A histidine, the only one in the target's sequence, stood in a loop at the edge of a site assembled from helices, strands and turns. The target was a GCN5-related N-acetyltransferase from Cellulosilyticum, and its partner was a 69-residue minibinder that presented two helices to this surface.

Target sequence: MFIRDIQAQDQAIYMQMSKDFYHSDATLFAMTDEQLQATLQKALQNSPFLRLVIIEEEQKTVGYGLLAFYWSNEAGGMVTQLEEFYVLPEYRGKQLGSQFLNWLIDSYSDQTARFRLEICSSNVGAKKLYEKYGFSTLDYIQMIKDMQ

Starting binder: SAKERRKARLEAVYQEFMRRGRAAFAEYDVAVKANPGRADELRARWHEELQKIYAEYQGQEEQVDRESQ

All structures and changes in binding described here were computed, and none was measured. Each step was compared with the parent sequence, the best design up to that point.

## Step 1: Y54R

The mutation Y54R, in the binder's second helix, sharply reduced predicted binding. Tyr54 had rested against the target's Met15 and formed a hydrogen bond with its Asp33. Arginine could in principle pair with that aspartate, but no reliable complex emerged, suggesting that a flexible, charged chain was a poor substitute for the ring.

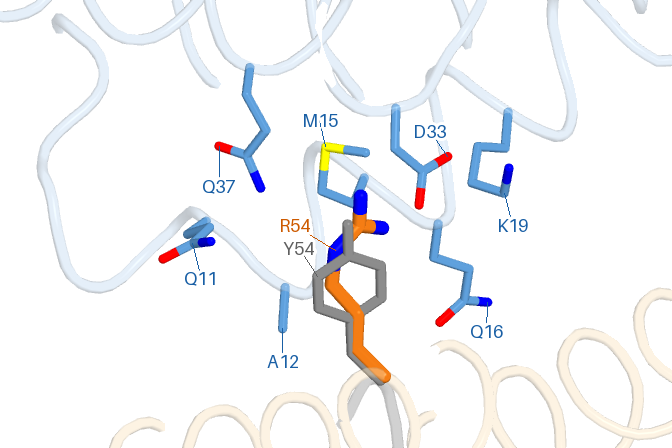
Y54R, laid onto the parent's pose, with the old side chain in gray, the new one in orange and target residues, including Met15 and Asp33, in blue. Throughout, dashed lines are the polar contacts of just the one model drawn; the text follows the consensus of the predictions, so the two can differ.

## Step 2: D29A

With D29A, in the first helix, predicted binding was greatly reduced. Asp29 had made a salt bridge to the target's Lys60 and a hydrogen bond to its Tyr91. Alanine could supply neither, which probably explained why the model found no dependable placement for the binder.

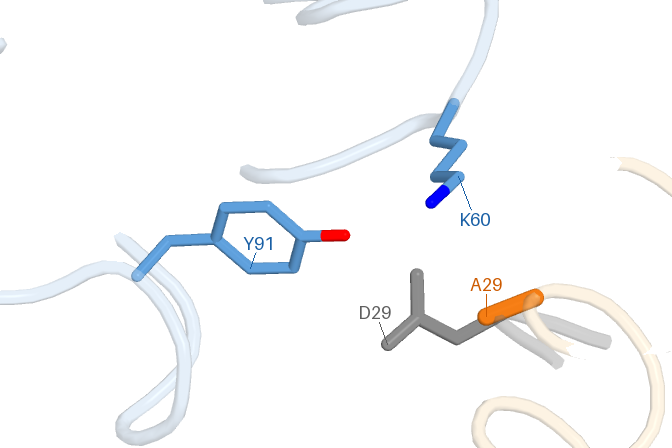
D29A beside the target's Lys60 and Tyr91.

## Step 3: Y54A

Y54A caused a large reduction in predicted binding. A methyl group could hardly cover the target's Met15 as tyrosine had, nor bond to its Asp33. The binder's position again became uncertain, consistent with a need for a broad side chain here.

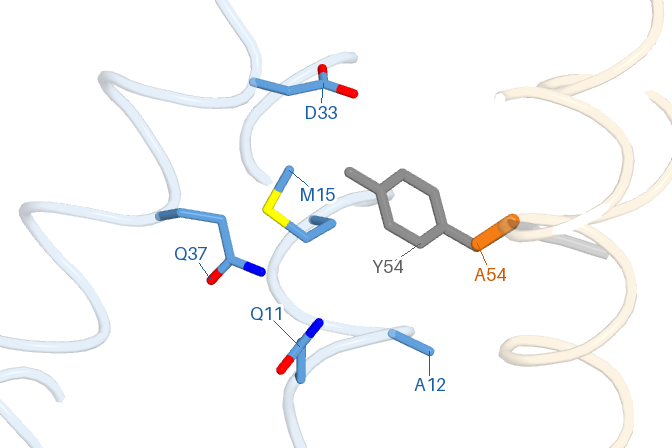
Y54A near the target's Met15, Asp33 and Gln37.

## Step 4: L50P

Predicted binding was much reduced by L50P, and no credible docked structure remained. Leu50, midway along the second helix, had made a hydrophobic contact with the target's Ile13. Proline is shorter and lacks the amide hydrogen that a helix uses, so lost packing, a distorted helix or both could have been responsible.

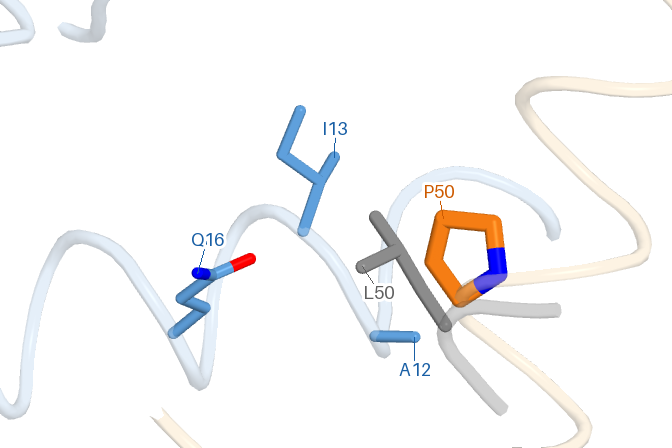
L50P with the target's Ala12, Ile13 and Gln16.

## Step 5: Y14A

The first-helix mutation Y14A strongly reduced predicted binding. Tyr14 had lain against the target's Lys19 and His23 while hydrogen bonding to its Asp20. Alanine removed ring and hydroxyl together, so the failure to model a convincing complex could not yet be traced to either.

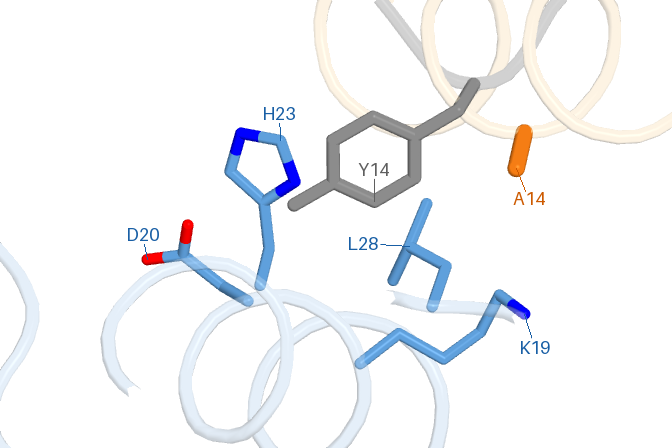
Y14A among the target's Lys19, Asp20 and His23.

## Step 6: Y28Q

Y28Q, in the first helix, improved predicted binding. Tyr28 had leaned on the target's Lys60, which glutamine only grazed. Elsewhere, the binder's Phe25 exchanged the target's Glu90 for Lys60, and its Tyr54 and Tyr57 reached the target's Ala12 and Asp33, respectively. Binder residues Phe17 and Met18 each lost a contact. These scattered shifts offered no clear reason for the gain, but the variant became the parent sequence.

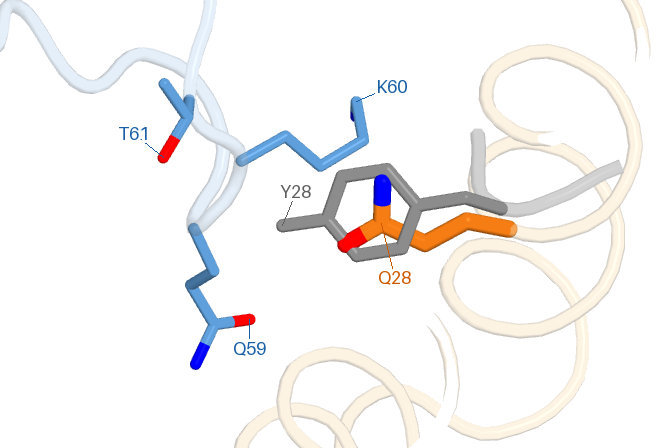
Y28Q alongside the target's Gln59, Lys60 and Thr61.

## Step 7: Y57Q

Predicted binding was reduced by Y57Q. Tyr57, in the second helix, had both packed against and hydrogen bonded to the target's Lys19 and Asp33, whereas glutamine scarcely reached them. The tyrosine's length and flat surface seemed to matter, since new contacts from the binder's Phe17, Gln51 and Tyr54 did not make up the loss.

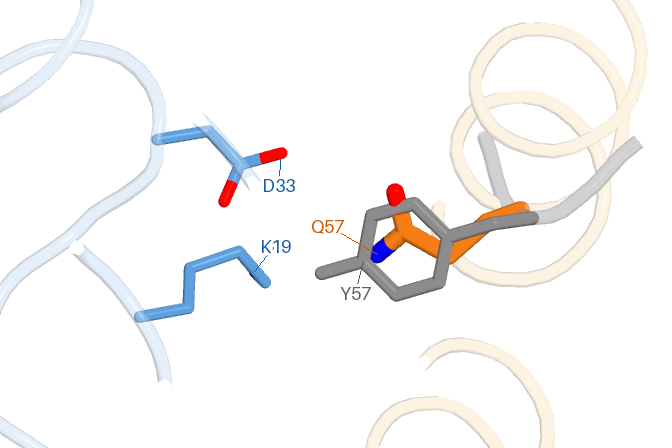
Y57Q with the target's Lys19 and Asp33.

## Step 8: Q28A

Q28A reduced predicted binding severely, leaving the arrangement of the two proteins unresolved. Gln28 had made only glancing contact with the target's Lys60, so its contacts did not account for so large an effect. The position may have needed more bulk than alanine provided.

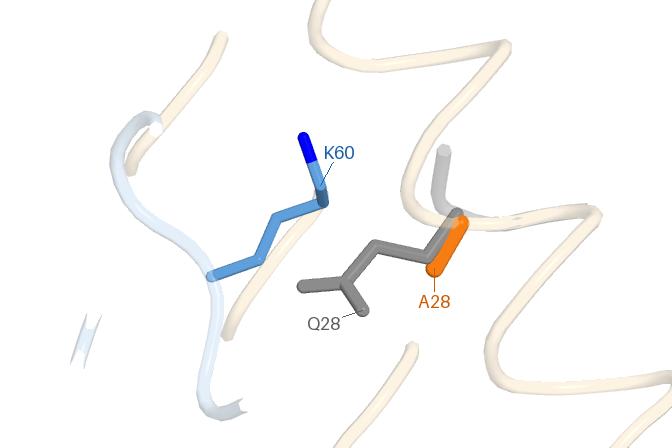
Q28A, laid onto the parent's pose, next to the target's Lys60.

## Step 9: F17W and H47Y

Together, F17W and H47Y improved predicted binding. In the first helix, Phe17 had touched only the target's Gln16, while the larger tryptophan also covered Met15 and Lys19. In the second, His47 had contacted the target's Gln9 and bonded to its backbone. Tyrosine gave up that bond but spread over the target's Gln9, Asp10, Ile13 and Thr61, hydrogen bonding to Asp10 and Thr61.

The binder's Arg43 also gained a salt bridge to the target's Glu56, while its Tyr57 lost hold of the target's Lys19. Larger rings plausibly filled the interface better, although neither mutation could be credited alone. Both were carried forward.

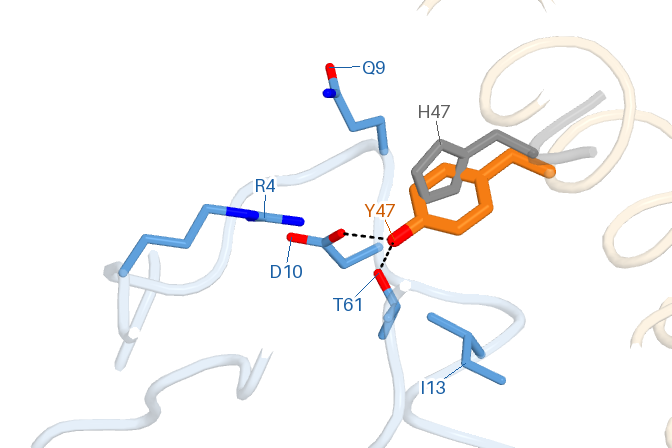
H47Y surrounded by the target's Arg4, Gln9, Asp10, Ile13 and Thr61.

## Step 10: Y54F

Y54F left predicted binding essentially unchanged. In this parent sequence, the hydroxyl of Tyr54 bonded to the target's Gln37. Phenylalanine lost that bond but still lay on the target's Met15. Set beside the arginine and alanine variants, this pointed to the ring as the important part. Tyrosine was retained.

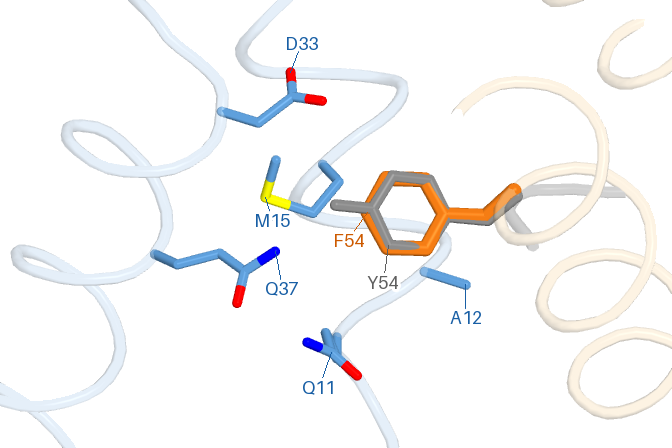
Y54F with the target's Met15, Asp33 and Gln37.

## Step 11: Q58N

A large reduction in predicted binding followed Q58N, in the second helix. Gln58 had merely brushed the target's Asp33, yet shortening it by one methylene left no trustworthy model of the complex. The contacts did not explain this, though asparagine's weaker preference for helices may have contributed.

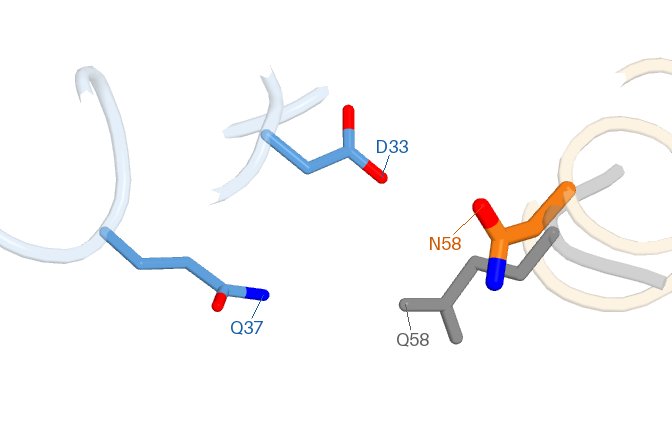
Q58N near the target's Asp33 and Gln37.

## Step 12: E11Y

With E11Y, predicted binding was heavily reduced. Glu11, in the first helix, had formed a hydrogen bond with the target's His23. Tyrosine instead packed against that histidine and the target's Leu28. The added surface apparently could not replace a carboxylate's polar pairing with the imidazole.

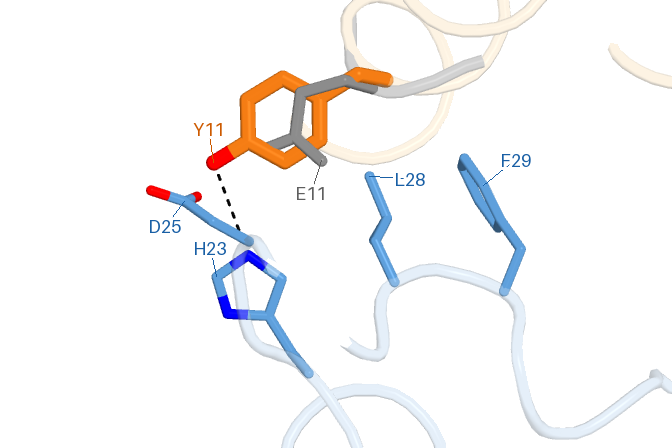
E11Y facing the target's His23, Asp25, Leu28 and Phe29.

## Step 13: Y14F

Predicted binding was about unchanged by Y14F. Phenylalanine kept the packing against the target's Lys19 and His23 and lost the hydrogen bond to its Asp20, while the binder's Tyr54 gained one to the target's Asp33. The contrast with alanine implied that position 14 relied mainly on its ring. The parent sequence kept tyrosine.

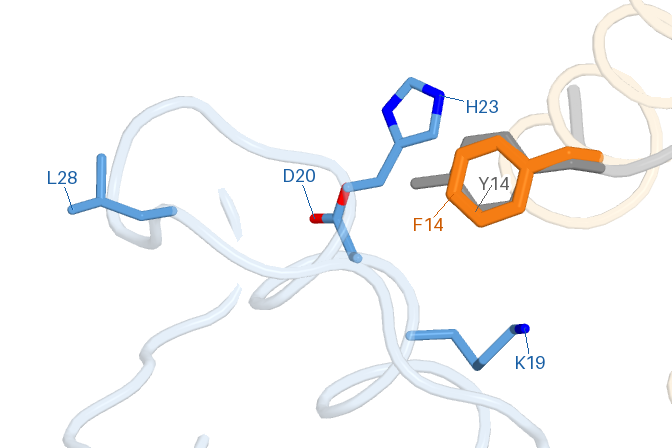
Y14F against the target's Lys19, Asp20 and His23.

## Step 14: Q28Y

Q28Y, which restored the starting residue, greatly improved predicted binding and was adopted. Glutamine had by now settled against the target's Lys60. Tyrosine kept that contact and added a hydrogen bond to the backbone of the target's Thr61. Nearby, the binder's Asp29 regained its bond to the target's Tyr91 and its Val32 met the target's Lys60, although Phe25 and Gln51 of the binder each lost a contact.

The opposite exchange had been favored in step 6, when Tyr28 lacked this backbone bond. The value of tyrosine therefore seemed to depend on its setting, which now included the binder's Trp17 and Tyr47.

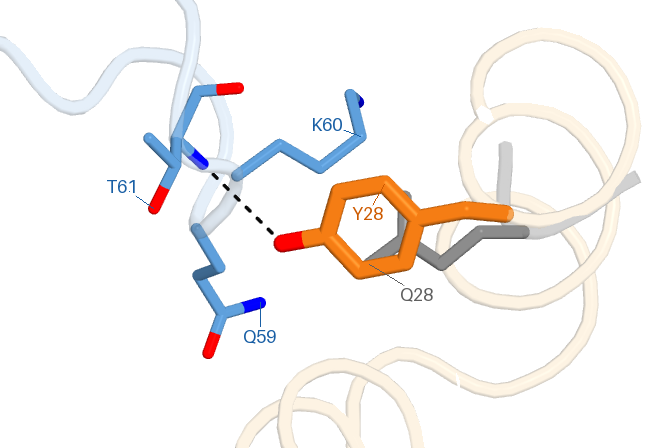
Q28Y beside the target's Gln59, Lys60 and Thr61.

## Step 15: F25K

The mutation F25K reduced predicted binding by a wide margin. Phe25, in the first helix, had nestled against Leu88, Glu90 and Tyr91 in a target loop. Lysine still touched Leu88 and hydrogen bonded to Tyr91, but formed no salt bridge with Glu90. The binder's Arg22 also lost the target's Pro89 and Glu90, and its Tyr28 moved its backbone bond from the target's Thr61 to Gln59. The ring had probably helped to seat this whole stretch of helix.

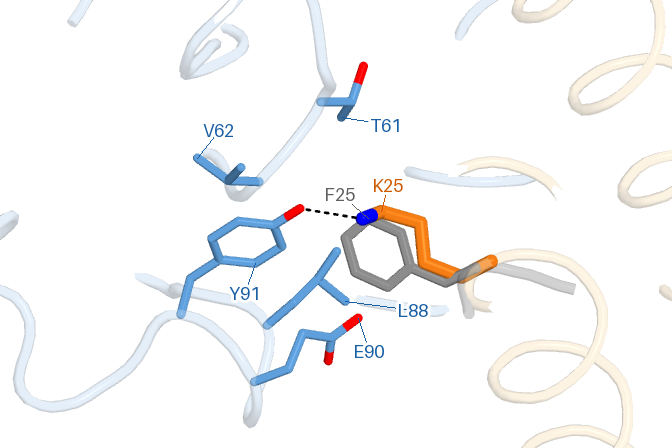
F25K with the target's Val62, Leu88, Glu90 and Tyr91.

## Step 16: Q51G

After Q51G, in the second helix, predicted binding stood nearly unchanged. Gln51 had only skimmed the target's Gln11 and Ala12, and glycine stayed marginally in touch with Ala12. The side chain evidently contributed little, and the parent sequence remained as it was.

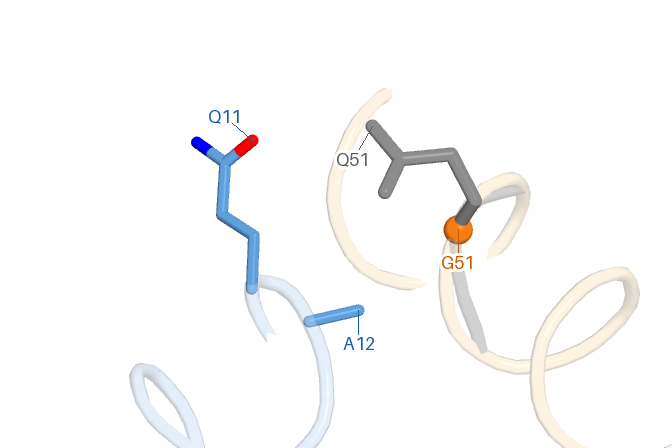
Q51G opposite the target's Gln11 and Ala12.

## Step 17: F25V

F25V brought a steep reduction in predicted binding. Of the three target residues that phenylalanine had covered, valine kept Leu88 and lost Glu90 and Tyr91. As with lysine, the binder's Tyr28 lost its bond to the target's Thr61 backbone. Hydrophobic character alone thus appeared insufficient without the ring's breadth.

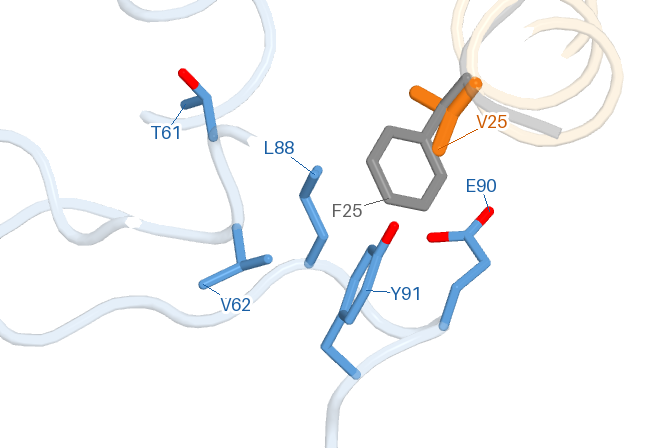
F25V near the target's Thr61, Leu88, Glu90 and Tyr91.

## Step 18: R43G

Predicted binding was reduced by R43G. Arg43, in the second helix, had formed a salt bridge with the target's Glu56 while lying close to the similarly charged Arg4 of the target. Glycine made no lasting contact. The lost attraction may have outweighed any relief from repulsion, and glycine may also have loosened the helix.

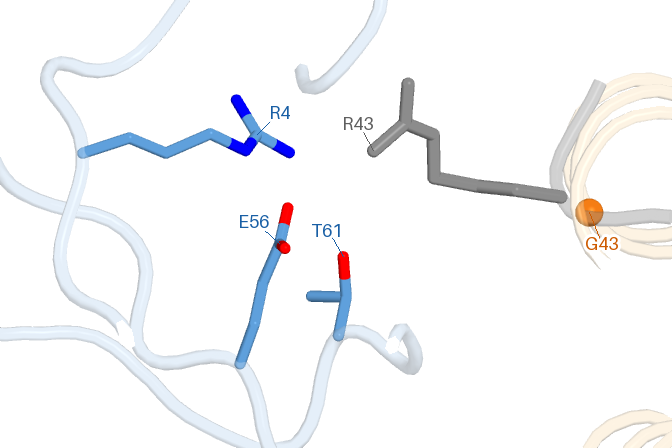
R43G with the target's Arg4, Glu56 and Thr61.

## The resulting design

The best design overall came from step 14 and differed from the start only by F17W and H47Y. Its predicted binding was much improved over the starting binder's, and its interface was modelled with confidence.

Final binder: SAKERRKARLEAVYQEWMRRGRAAFAEYDVAVKANPGRADELRARWYEELQKIYAEYQGQEEQVDRESQ

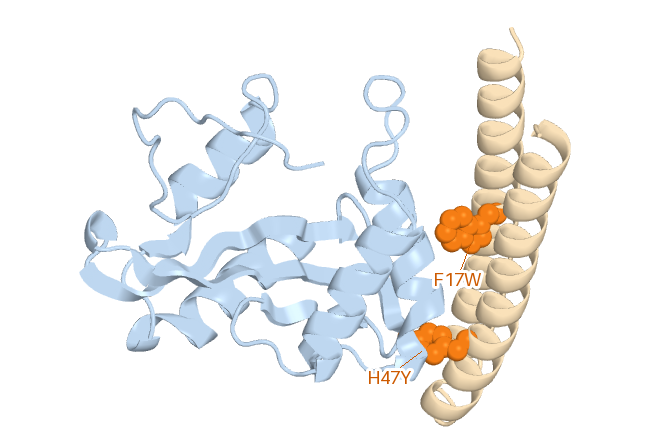
The whole final complex, with the target in pale blue, the binder in pale orange and the side chains that differ from the start as orange spheres.

## What the target wants

The predictions favored aromatic rings along both binder helices. Phe25 suited the target's Leu88 and Tyr91, and Tyr57 lay within reach of its Asp33. Position 14, against the target's Lys19 and His23, and position 54, against its Met15, accepted either tyrosine or phenylalanine. Trp17 and Tyr47 were favored as a pair, and in their company so was Tyr28, bonded to the target's Thr61 backbone.

Among these rings, the model preferred complementary polar groups: the binder's Glu11 for the target's His23, Asp29 for the target's Lys60 and Tyr91, and Arg43 for the target's Glu56. It also favored keeping the binder's Leu50 against the target's Ile13 and, for less evident reasons, the binder's Gln58. Position 51 tolerated losing its side chain.

The predictions argued against trading the interface rings for small or charged residues, removing the polar partners, putting a bulky ring at binder position 11, or placing proline within the second helix.